# Side-chain replacements in a minibinder for a Myxococcia SRPBCC protein

An arginine stands at one edge of a largely nonpolar patch on the target, an SRPBCC family protein from Myxococcia. The patch is rich in leucine and proline and is formed by helices and an adjoining loop. No experiment lies behind the structures or binding effects described here, all of which are computational predictions.

Target sequence: MKLSTQTSIVFPKPREEVFDFCTDDENTARTLQPLGPIAGVAKVEMHEGQILETGAHRTITITDGVAIVEEILDYTRPTRHQYRWVGGIKPPFAWLVRSGTGCWDFAEVSNGTRVTWNYVFELQSPLAYPLALPIVALFKRWMAQGLGAIAAEMAQQSTAATQPPANQATAQ

Starting minibinder, 63 residues: SKIIYYIGAIIFVIILKNAGSGLTPDQLIETVRIILEDEDDDDDDDDDEELVLKIVKLIIESN

Predicted structure:
Amino acid sequence: MKLSTQTSIVFPKPREEVFDFCTDDENTARTLQPLGPIAGVAKVEMHEGQILETGAHRTITITDGVAIVEEILDYTRPTRHQYRWVGGIKPPFAWLVRSGTGCWDFAEVSNGTRVTWNYVFELQSPLAYPLALPIVALFKRWMAQGLGAIAAEMAQQSTAATQPPANQATAQ
Amino acid sequence: SKIIYYIGAIIFVIILKNAGSGLTPDQLIETVRIILEDEDDDDDDDDDEELVLKIVKLIIESN
């Protein structure tokens, strides 16, 4: 049994810039803060010798100290990034949810880039459904907070020539 | 349905309280308020939501 949720906002920036910013490990670790019982992202590390690409693995350390392993399912610059939790989920959450699959979609719109962040949760059984509903509602709120924080961070770094982004052709 | 959602929220608070989540009573109440506000259902039966909040506050205060 699956439950899904999504949220979106429009970034007033070109799609390639938005994609690169949203998929940068340091930006997500800075911006994805806790919301109530939902932990934030403290650190993102690609597994040894791997880069961000389809089939790669990364470890997400969340703010409560748990390490989640993710497999990259799709990394298609500048349109889509999809990943799935493949390890590290701990009880009691592991008793409710078998896995989570996150997906970022980036669409060009007239005033920038629409970023849609979708999650699909695979439940351990239908018996998890009543408890999963409020947890997914909280997770949607956490995702919305995260998108807003990323947009705010990107706006700050858009201050002219004094702060070139790591993934842009810097003057230096 | 809304009833399943409300029951789920109450069970969730019980689990958070008993599992030693580290959340303060105010944080637990705010968590439930966020859950009950559901962004897609913001004009619904306020009497039911207030009842759920009263139940949750009693659970939290029962220590």
């Amino acid at each position: 049994m699956k439950l899904s949720t999504q949220t979106s906002i429009v970034f007033p920036k070109p799609r390639e810039e938005v994609f690169d910013f949203c998929t940068d490990d340091e930006n997500t670790a800075r911006t994805l803060q806790p919301l109530g019982p939902i932990a934030g992202v403290a650190k993102v590390e690609m597994h040894e010798g791997q880069i961000l690409e389809t089939g790669a693995h990364r470890t997400i350390t969340i703010t409560d100290g748990v390490a989640i392993v993710e497999e990259i399912l799709d990394y298609t610059r500048p349109t889509r990034h999809q990943y799935r939790w493949v390890g590290g989920i701990k009880p009691p959450f592991a008793w409710l949810v078998r896995s989570g699959t996150g997906c970022w979609d980036f669409a060009e719109v007239s005033n920038g880039t629409r970023v849609t962040w979708n999650y699909v949760f695979e439940l351990q059984s239908p018996l998890a459904y009543p408890l999963a509903l409020p947890i997914v509602a909280l997770f949607k709120r956490w995702m919305a907070q995260g998108l807003g924080a990323i947009a705010a961070e990107m706006a700050q770094q858009s201050t002219a020539a004094t702060q070139p982004p790591a993934n842009q052709a810097t003057a230096q | 349905s809304k009833i399943i959602y409300y029951i789920g929220a109450i069970i969730f608070v019980i689990i958070l309280k008993n599992a030693g989540s580290g959340l303060t009573p105010d944080q637990l109440i705010e968590t439930v308020r966020i859950i009950l506000e559901d962004e897609d259902d913001d004009d619904d039966d306020d009497d039911d939501e207030e009842l759920v909040l009263k139940i949750v506050k009693l659970i939290i205060e029962s220590n």

Binder helix 1 lies along the target's Y129–L138 stretch and reaches its loop at P37. Binder helix 2 meets target P37, P134, L138 and the arginine, R141. Each candidate carries replacements in the binder and is compared with the incumbent, the best design up to that point.

## The nonpolar middle of the site

The first candidate combines I11Q, N18D and T31S and is predicted to be harmful. In the starting design, binder I11 rests on target L131, binder T31 lies against target P37 and L138, and binder N18 has no stable partner. The candidate cannot be placed reliably on the target. Removing nonpolar surface at positions 11 and 31 is a plausible cause, although the replacements are not separated.

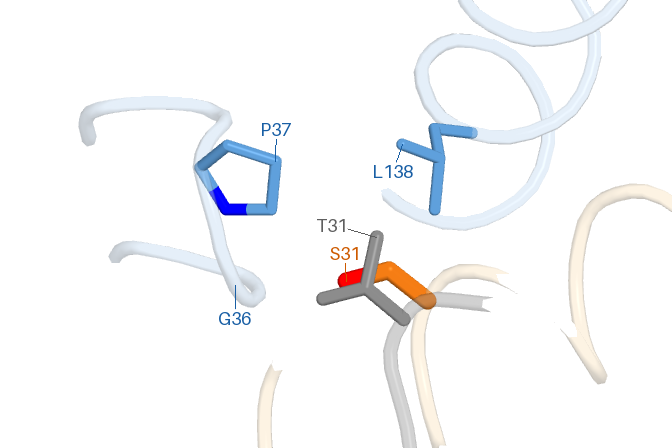
Binder T31S near target G36, P37 and L138, with the candidate laid onto the earlier pose; close-ups show old side chains in gray, new ones in orange and target residues in blue. Each close-up shows one of several predicted models, with close polar atoms joined by dashes; only those that persist from model to model count as bonds in the text.

F12L together with A19T is predicted to be helpful. In helix 1, binder F12 spans target P37, L131, I135 and L138, whereas the smaller leucine keeps only L131 and I135. Loop position 19 makes no lasting contact as either alanine or threonine. The contacts do not account for the gain, though leucine may fit the available space more easily. This pair enters the incumbent.

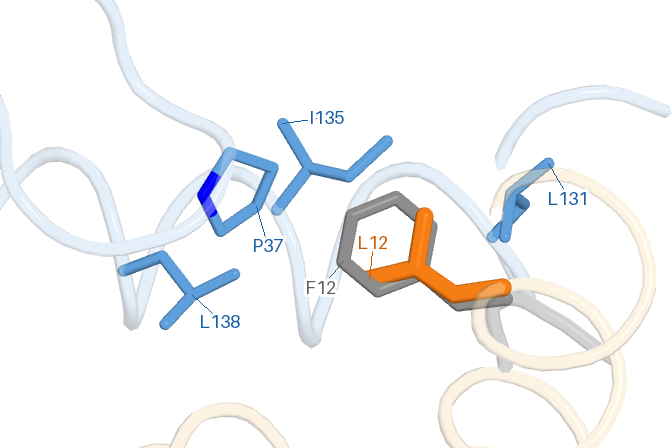
Binder F12L with target P37, L131, I135 and L138.

Combining L12F, N18L and I35V is predicted to be very harmful. The incumbent sets binder L12 against target L131 and I135, and binder I35, in helix 2, against target P134 and L138; binder N18 is unengaged. No dependable pose emerges for the candidate, so the loss cannot be traced to a particular contact or replacement.

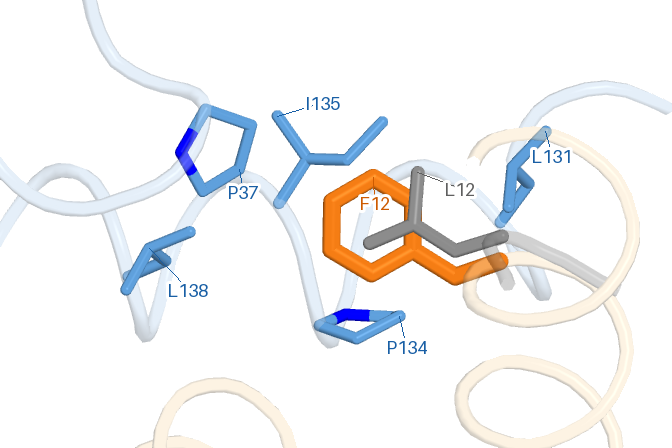
Binder L12F among target P37, L131, P134, I135 and L138.

L12F paired with L16M is predicted to be strongly harmful. Binder L16 normally leans on target P37, one helical turn from where binder L12 meets target L131 and I135. With a bulky ring and a flexible methionine at these positions, the binding arrangement becomes uncertain. The phenylalanine shared with the previous candidate is a suspect, but both candidates carry other replacements.

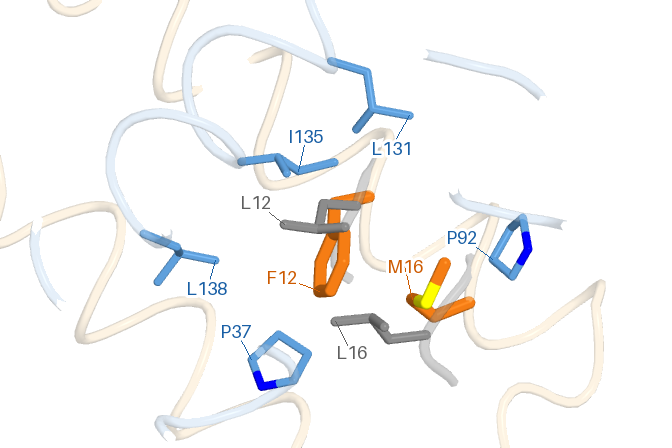
Binder L12F and L16M with target P37, P92, L131, I135 and L138.

## The flank around target A137 and R141

The replacements Y5H and E37L are predicted to be harmful in combination. Binder Y5, early in helix 1, covers target L133, P134 and A137, which the smaller, more polar histidine only grazes. Binder E37, in helix 2, forms a salt bridge with target R141, while the uncharged leucine finds no regular partner. Either loss could explain the result.

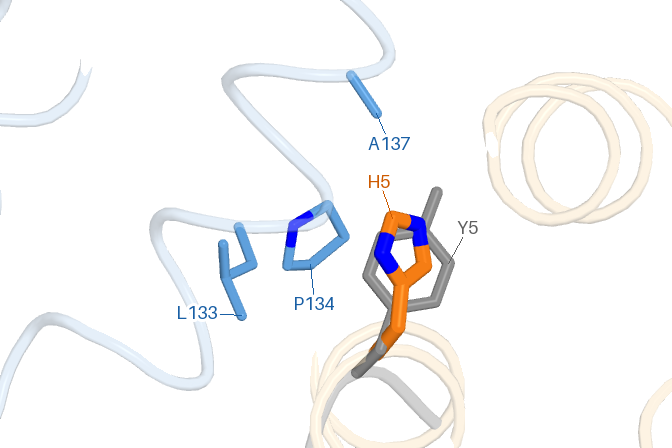
Binder Y5H beside target L133, P134 and A137.

On its own, D38E is predicted to be helpful. The binder's aspartate, in helix 2, already touches target A137 and forms a salt bridge with target R141. Glutamate retains both interactions and also packs against the arginine. Its extra methylene probably lets it lie along that long side chain while keeping the charges paired. E38 is carried forward.

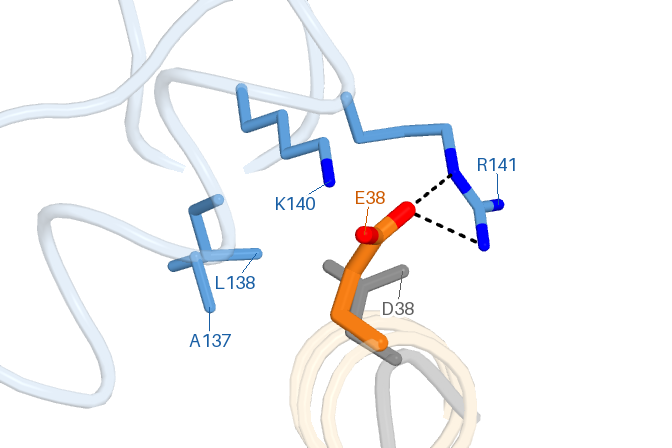
Binder D38E with target A137, L138, K140 and R141.

## Helix 1 over target L131 and its neighbours

A candidate carrying I11L, I15F and I35V is predicted to be helpful. Binder I15 touches only target L131, whereas phenylalanine extends to target P92 and L96 as well, and binder T19 now settles against P92. Leucine at position 11 only skims target P130 and L131, with less packing than the isoleucine had. Valine at position 35 keeps target P134 and L138.

The wider nonpolar footprint of F15 is the most evident explanation, though that replacement is not tested alone. All three pass into the new incumbent.

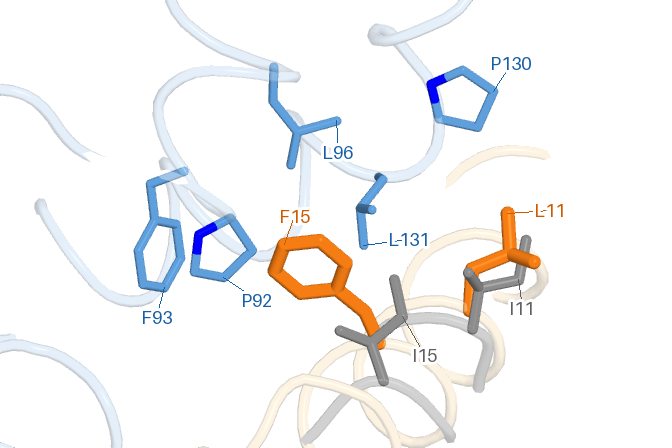
Binder I15F and I11L with target P92, F93, L96, P130 and L131.

L12F, now made singly, is predicted to be harmful. Binder L12 sits against target L131, P134 and I135. Phenylalanine keeps P134 and I135 but exchanges L131 for P37 and L138, and binder Y5 loses target A137. The larger ring may shift how helix 1 is seated. This supports a preference for leucine here and shows that touching more of the target need not improve a design.

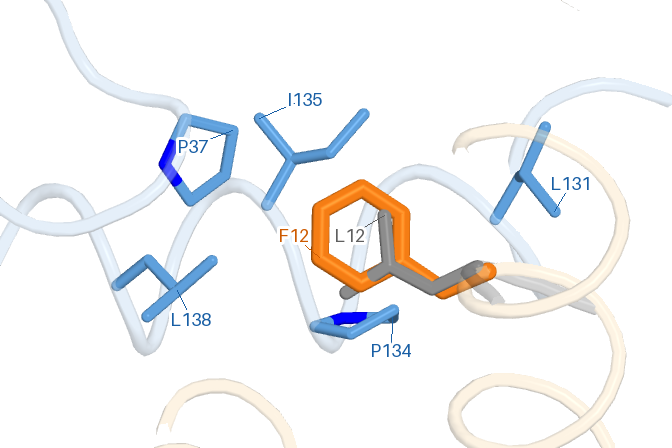
Binder L12F with target P37, L131, P134, I135 and L138.

## The two edges: target Y129 and R141

Together, I4T, E37D and E49V are predicted to be harmful. Binder I4 rests on target Y129 and P130, while the threonine meets target L133 instead. Aspartate at binder position 37 preserves the salt bridge to target R141, and position 49, in helix 3, has no consistent contact before or after. Binder Y5 parts from target A137. These changes suggest a shifted fit without identifying its source.

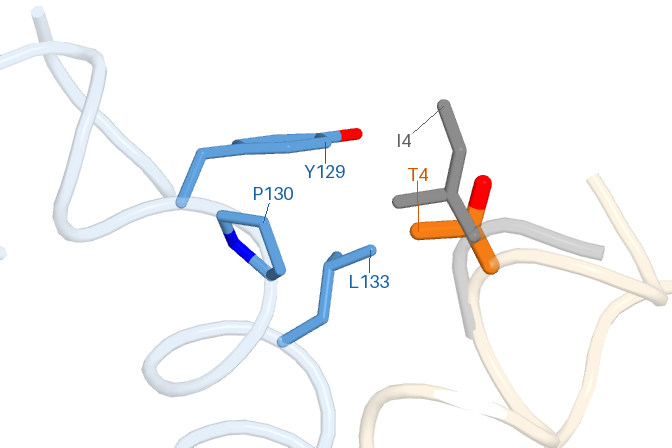
Binder I4T near target Y129, P130 and L133.

E37D alone is also predicted to be harmful. The salt bridge from binder E37 to target R141 dwindles to a marginal contact. Binder I4 picks up target L133, and binder Y5 again loses target A137. Since aspartate does form the bridge in the previous candidate, it can reach the arginine, but the shorter side chain may do so only at some cost to the overall fit.

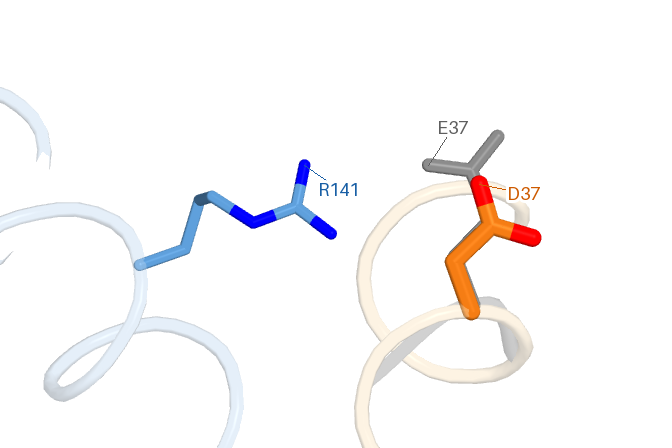
Binder E37D beside target R141.

I4T by itself is predicted to be harmless, with no appreciable change either way. Threonine lies on target Y129 and P130 just as isoleucine does, perhaps because it keeps a branched shape and a methyl group. This makes E37D the likelier source of harm in the earlier triple replacement. The incumbent retains I4.

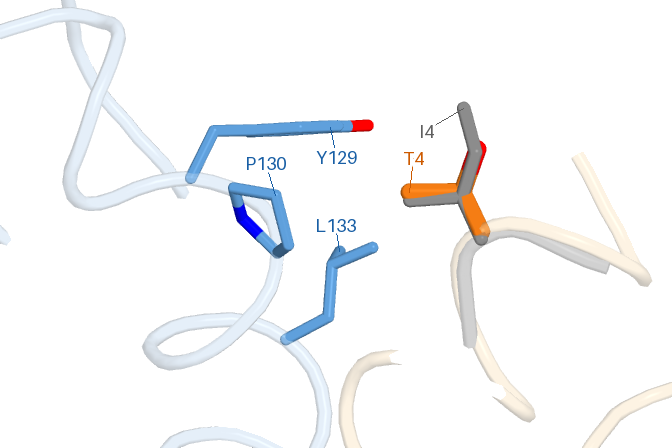
Binder I4T with target Y129, P130 and L133.

## Helix 2 over target P134 and L138

The single replacement V35W is predicted to be severely harmful. Binder V35 nestles against target P134 and L138, while tryptophan leaves L138 and spreads over L133, P134 and A137. Binder Y5 loses target A137, binder T31 loses target P37, and binder I34 loses target L138. New packing by binder I4, L11 and L12, on target L133, L131 and L138 respectively, does not compensate. The indole appears too large for this position and probably displaces the surrounding interface.

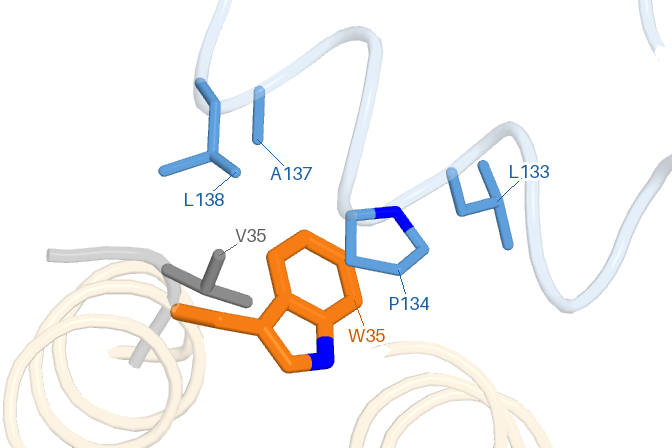
Binder V35W with target L133, P134, A137 and L138.

L11Y, I34L and V35G are jointly predicted to be very harmful. In the incumbent, binder L11 brushes target P130 and L131, binder I34 lies on target L138 and R141, and binder V35 covers target P134 and L138. The candidate has no trustworthy placement. Glycine removes the side chain at position 35 and tends to destabilize helices, but the other replacements may also contribute.

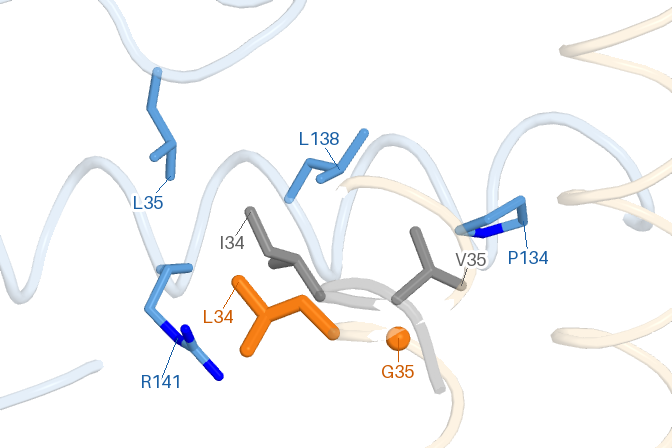
Binder I34L and V35G near target L35, P134, L138 and R141, with the candidate laid onto the earlier pose.

## Along helix 1 and the adjoining face of helix 2

The pair I4S and Y5L is predicted to be markedly harmful. Serine gives up the packing of binder I4 on target Y129 and P130 and merely approaches target L133. Leucine trades the hold of binder Y5 on target L133 and A137 for glancing contact with L133 and P134. Both side chains are smaller, and this end of helix 1 probably no longer covers enough of the target.

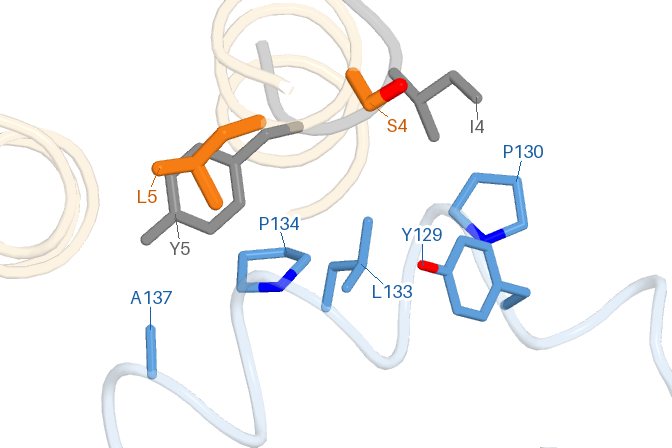
Binder Y5L and I4S with target Y129, P130, L133, P134 and A137.

For L11F, L12Q and E38R, the combined effect is predicted to be highly harmful. Binder L11 only borders target P130 and L131, but binder L12 is set against target L131, P134 and I135, and binder E38 touches target A137 and pairs with R141. The candidate's position on the target is unresolved. A polar amide in the nonpolar middle and a positive charge facing the arginine are both plausible liabilities.

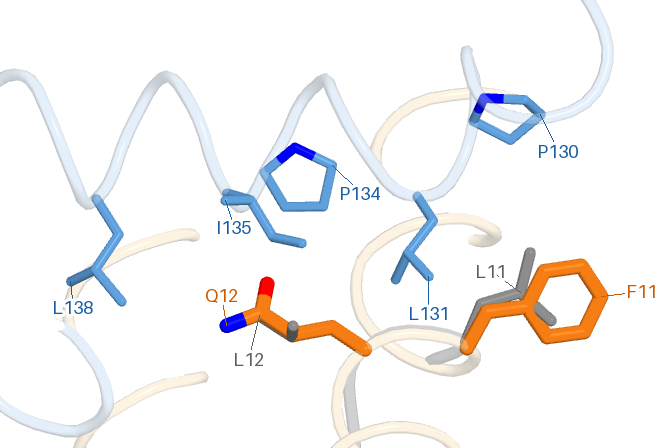
Binder L12Q and L11F with target P130, L131, P134, I135 and L138.

Introducing two histidines, Y5H and F15H, is predicted to be very harmful. Binder position 5 keeps target L133 but loses A137. Position 15 keeps target P92 but loses L96 and L131, and binder T19 also leaves P92. Although histidine is aromatic, its small, polar ring seems a poor substitute on these nonpolar surfaces. The share of each replacement is unknown.

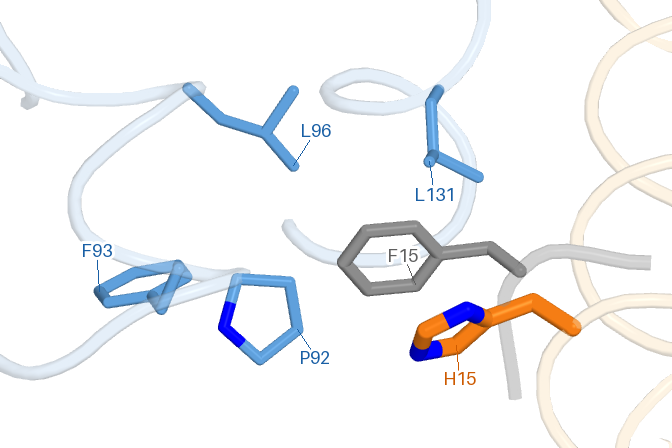
Binder F15H with target P92, F93, L96 and L131.

G8R with V35L is predicted to be strongly harmful. Binder G8, in helix 1, sits just within reach of target P130, L131 and P134, while arginine presses on L133 and P134. Leucine at binder position 35 keeps the valine's partners, target P134 and L138.

Elsewhere, binder T19 gains target W95 and binder I34 gains a backbone hydrogen bond to target R141. However, binder I4 loses target Y129 and P130, and binder Y5 loses target L133. A long side chain in place of glycine may lever the start of helix 1 away, although V35L could share the blame.

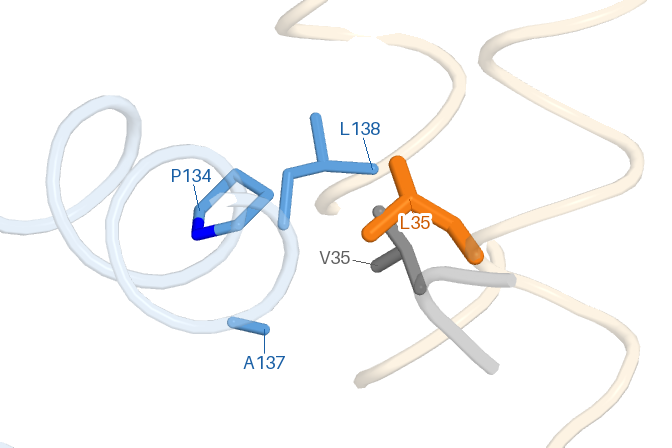
Binder V35L with target P134, A137 and L138.

The combination of I4T and N18M is predicted to be harmless, leaving the design about level with the incumbent. Threonine again preserves the contacts of binder I4 with target Y129 and P130. Neither asparagine nor methionine at position 18 engages the target steadily, so the added nonpolar surface apparently goes unused. Neither replacement is adopted.

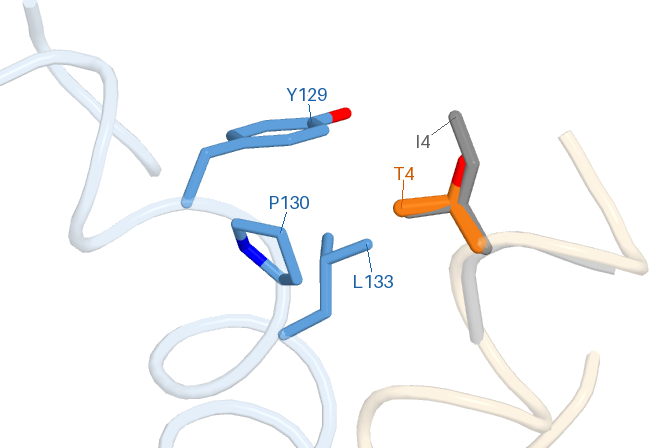
Binder I4T beside target Y129, P130 and L133.

## The resulting interface

The best design overall carries I11L, F12L, I15F, A19T, I35V and D38E. It is predicted to be far better than the starting design, and its interface is modelled with confidence.

Final sequence: SKIIYYIGAILLVIFLKNTGSGLTPDQLIETVRIVLEEEDDDDDDDDDEELVLKIVKLIIESN

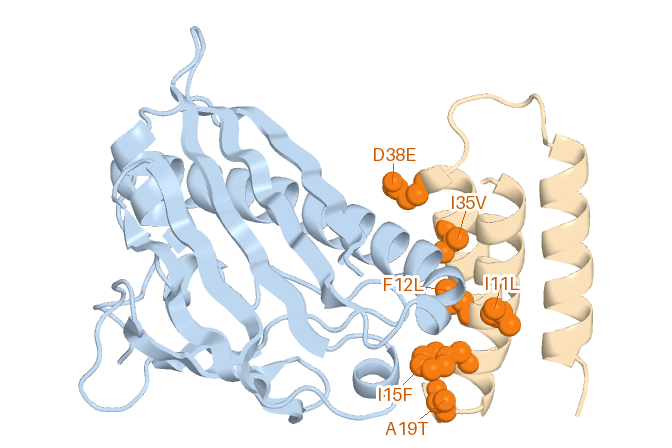
The whole final complex, with the target in pale blue, the binder in pale orange and side chains that differ from the start as orange spheres.

The predictions favor a closely fitted nonpolar face on binder helix 1. Position 12 suits leucine against target L131, P134 and I135. Phenylalanine at position 15 spans target P92, L96 and L131, and tyrosine at position 5 covers target L133 and A137, although the evidence for both comes from combined replacements. Position 4 accepts isoleucine or threonine over target Y129 and P130. Binder L16, L23 and T31 meet the target loop at P37, and binder T19 rests on target P92.

On helix 2, the favored arrangement places I34 against target L138 and R141 and a compact, branched side chain at position 35 against target P134 and L138. Target R141 is best served by glutamates at binder positions 37 and 38, each preferred to aspartate when compared directly.

The clearest things to avoid are tryptophan at binder position 35, phenylalanine at 12 and a shortened acid at 37. Combined replacements also argue against bulk at position 8, polar side chains at 12 or 15, smaller side chains at 5 and loss of negative charge near target R141.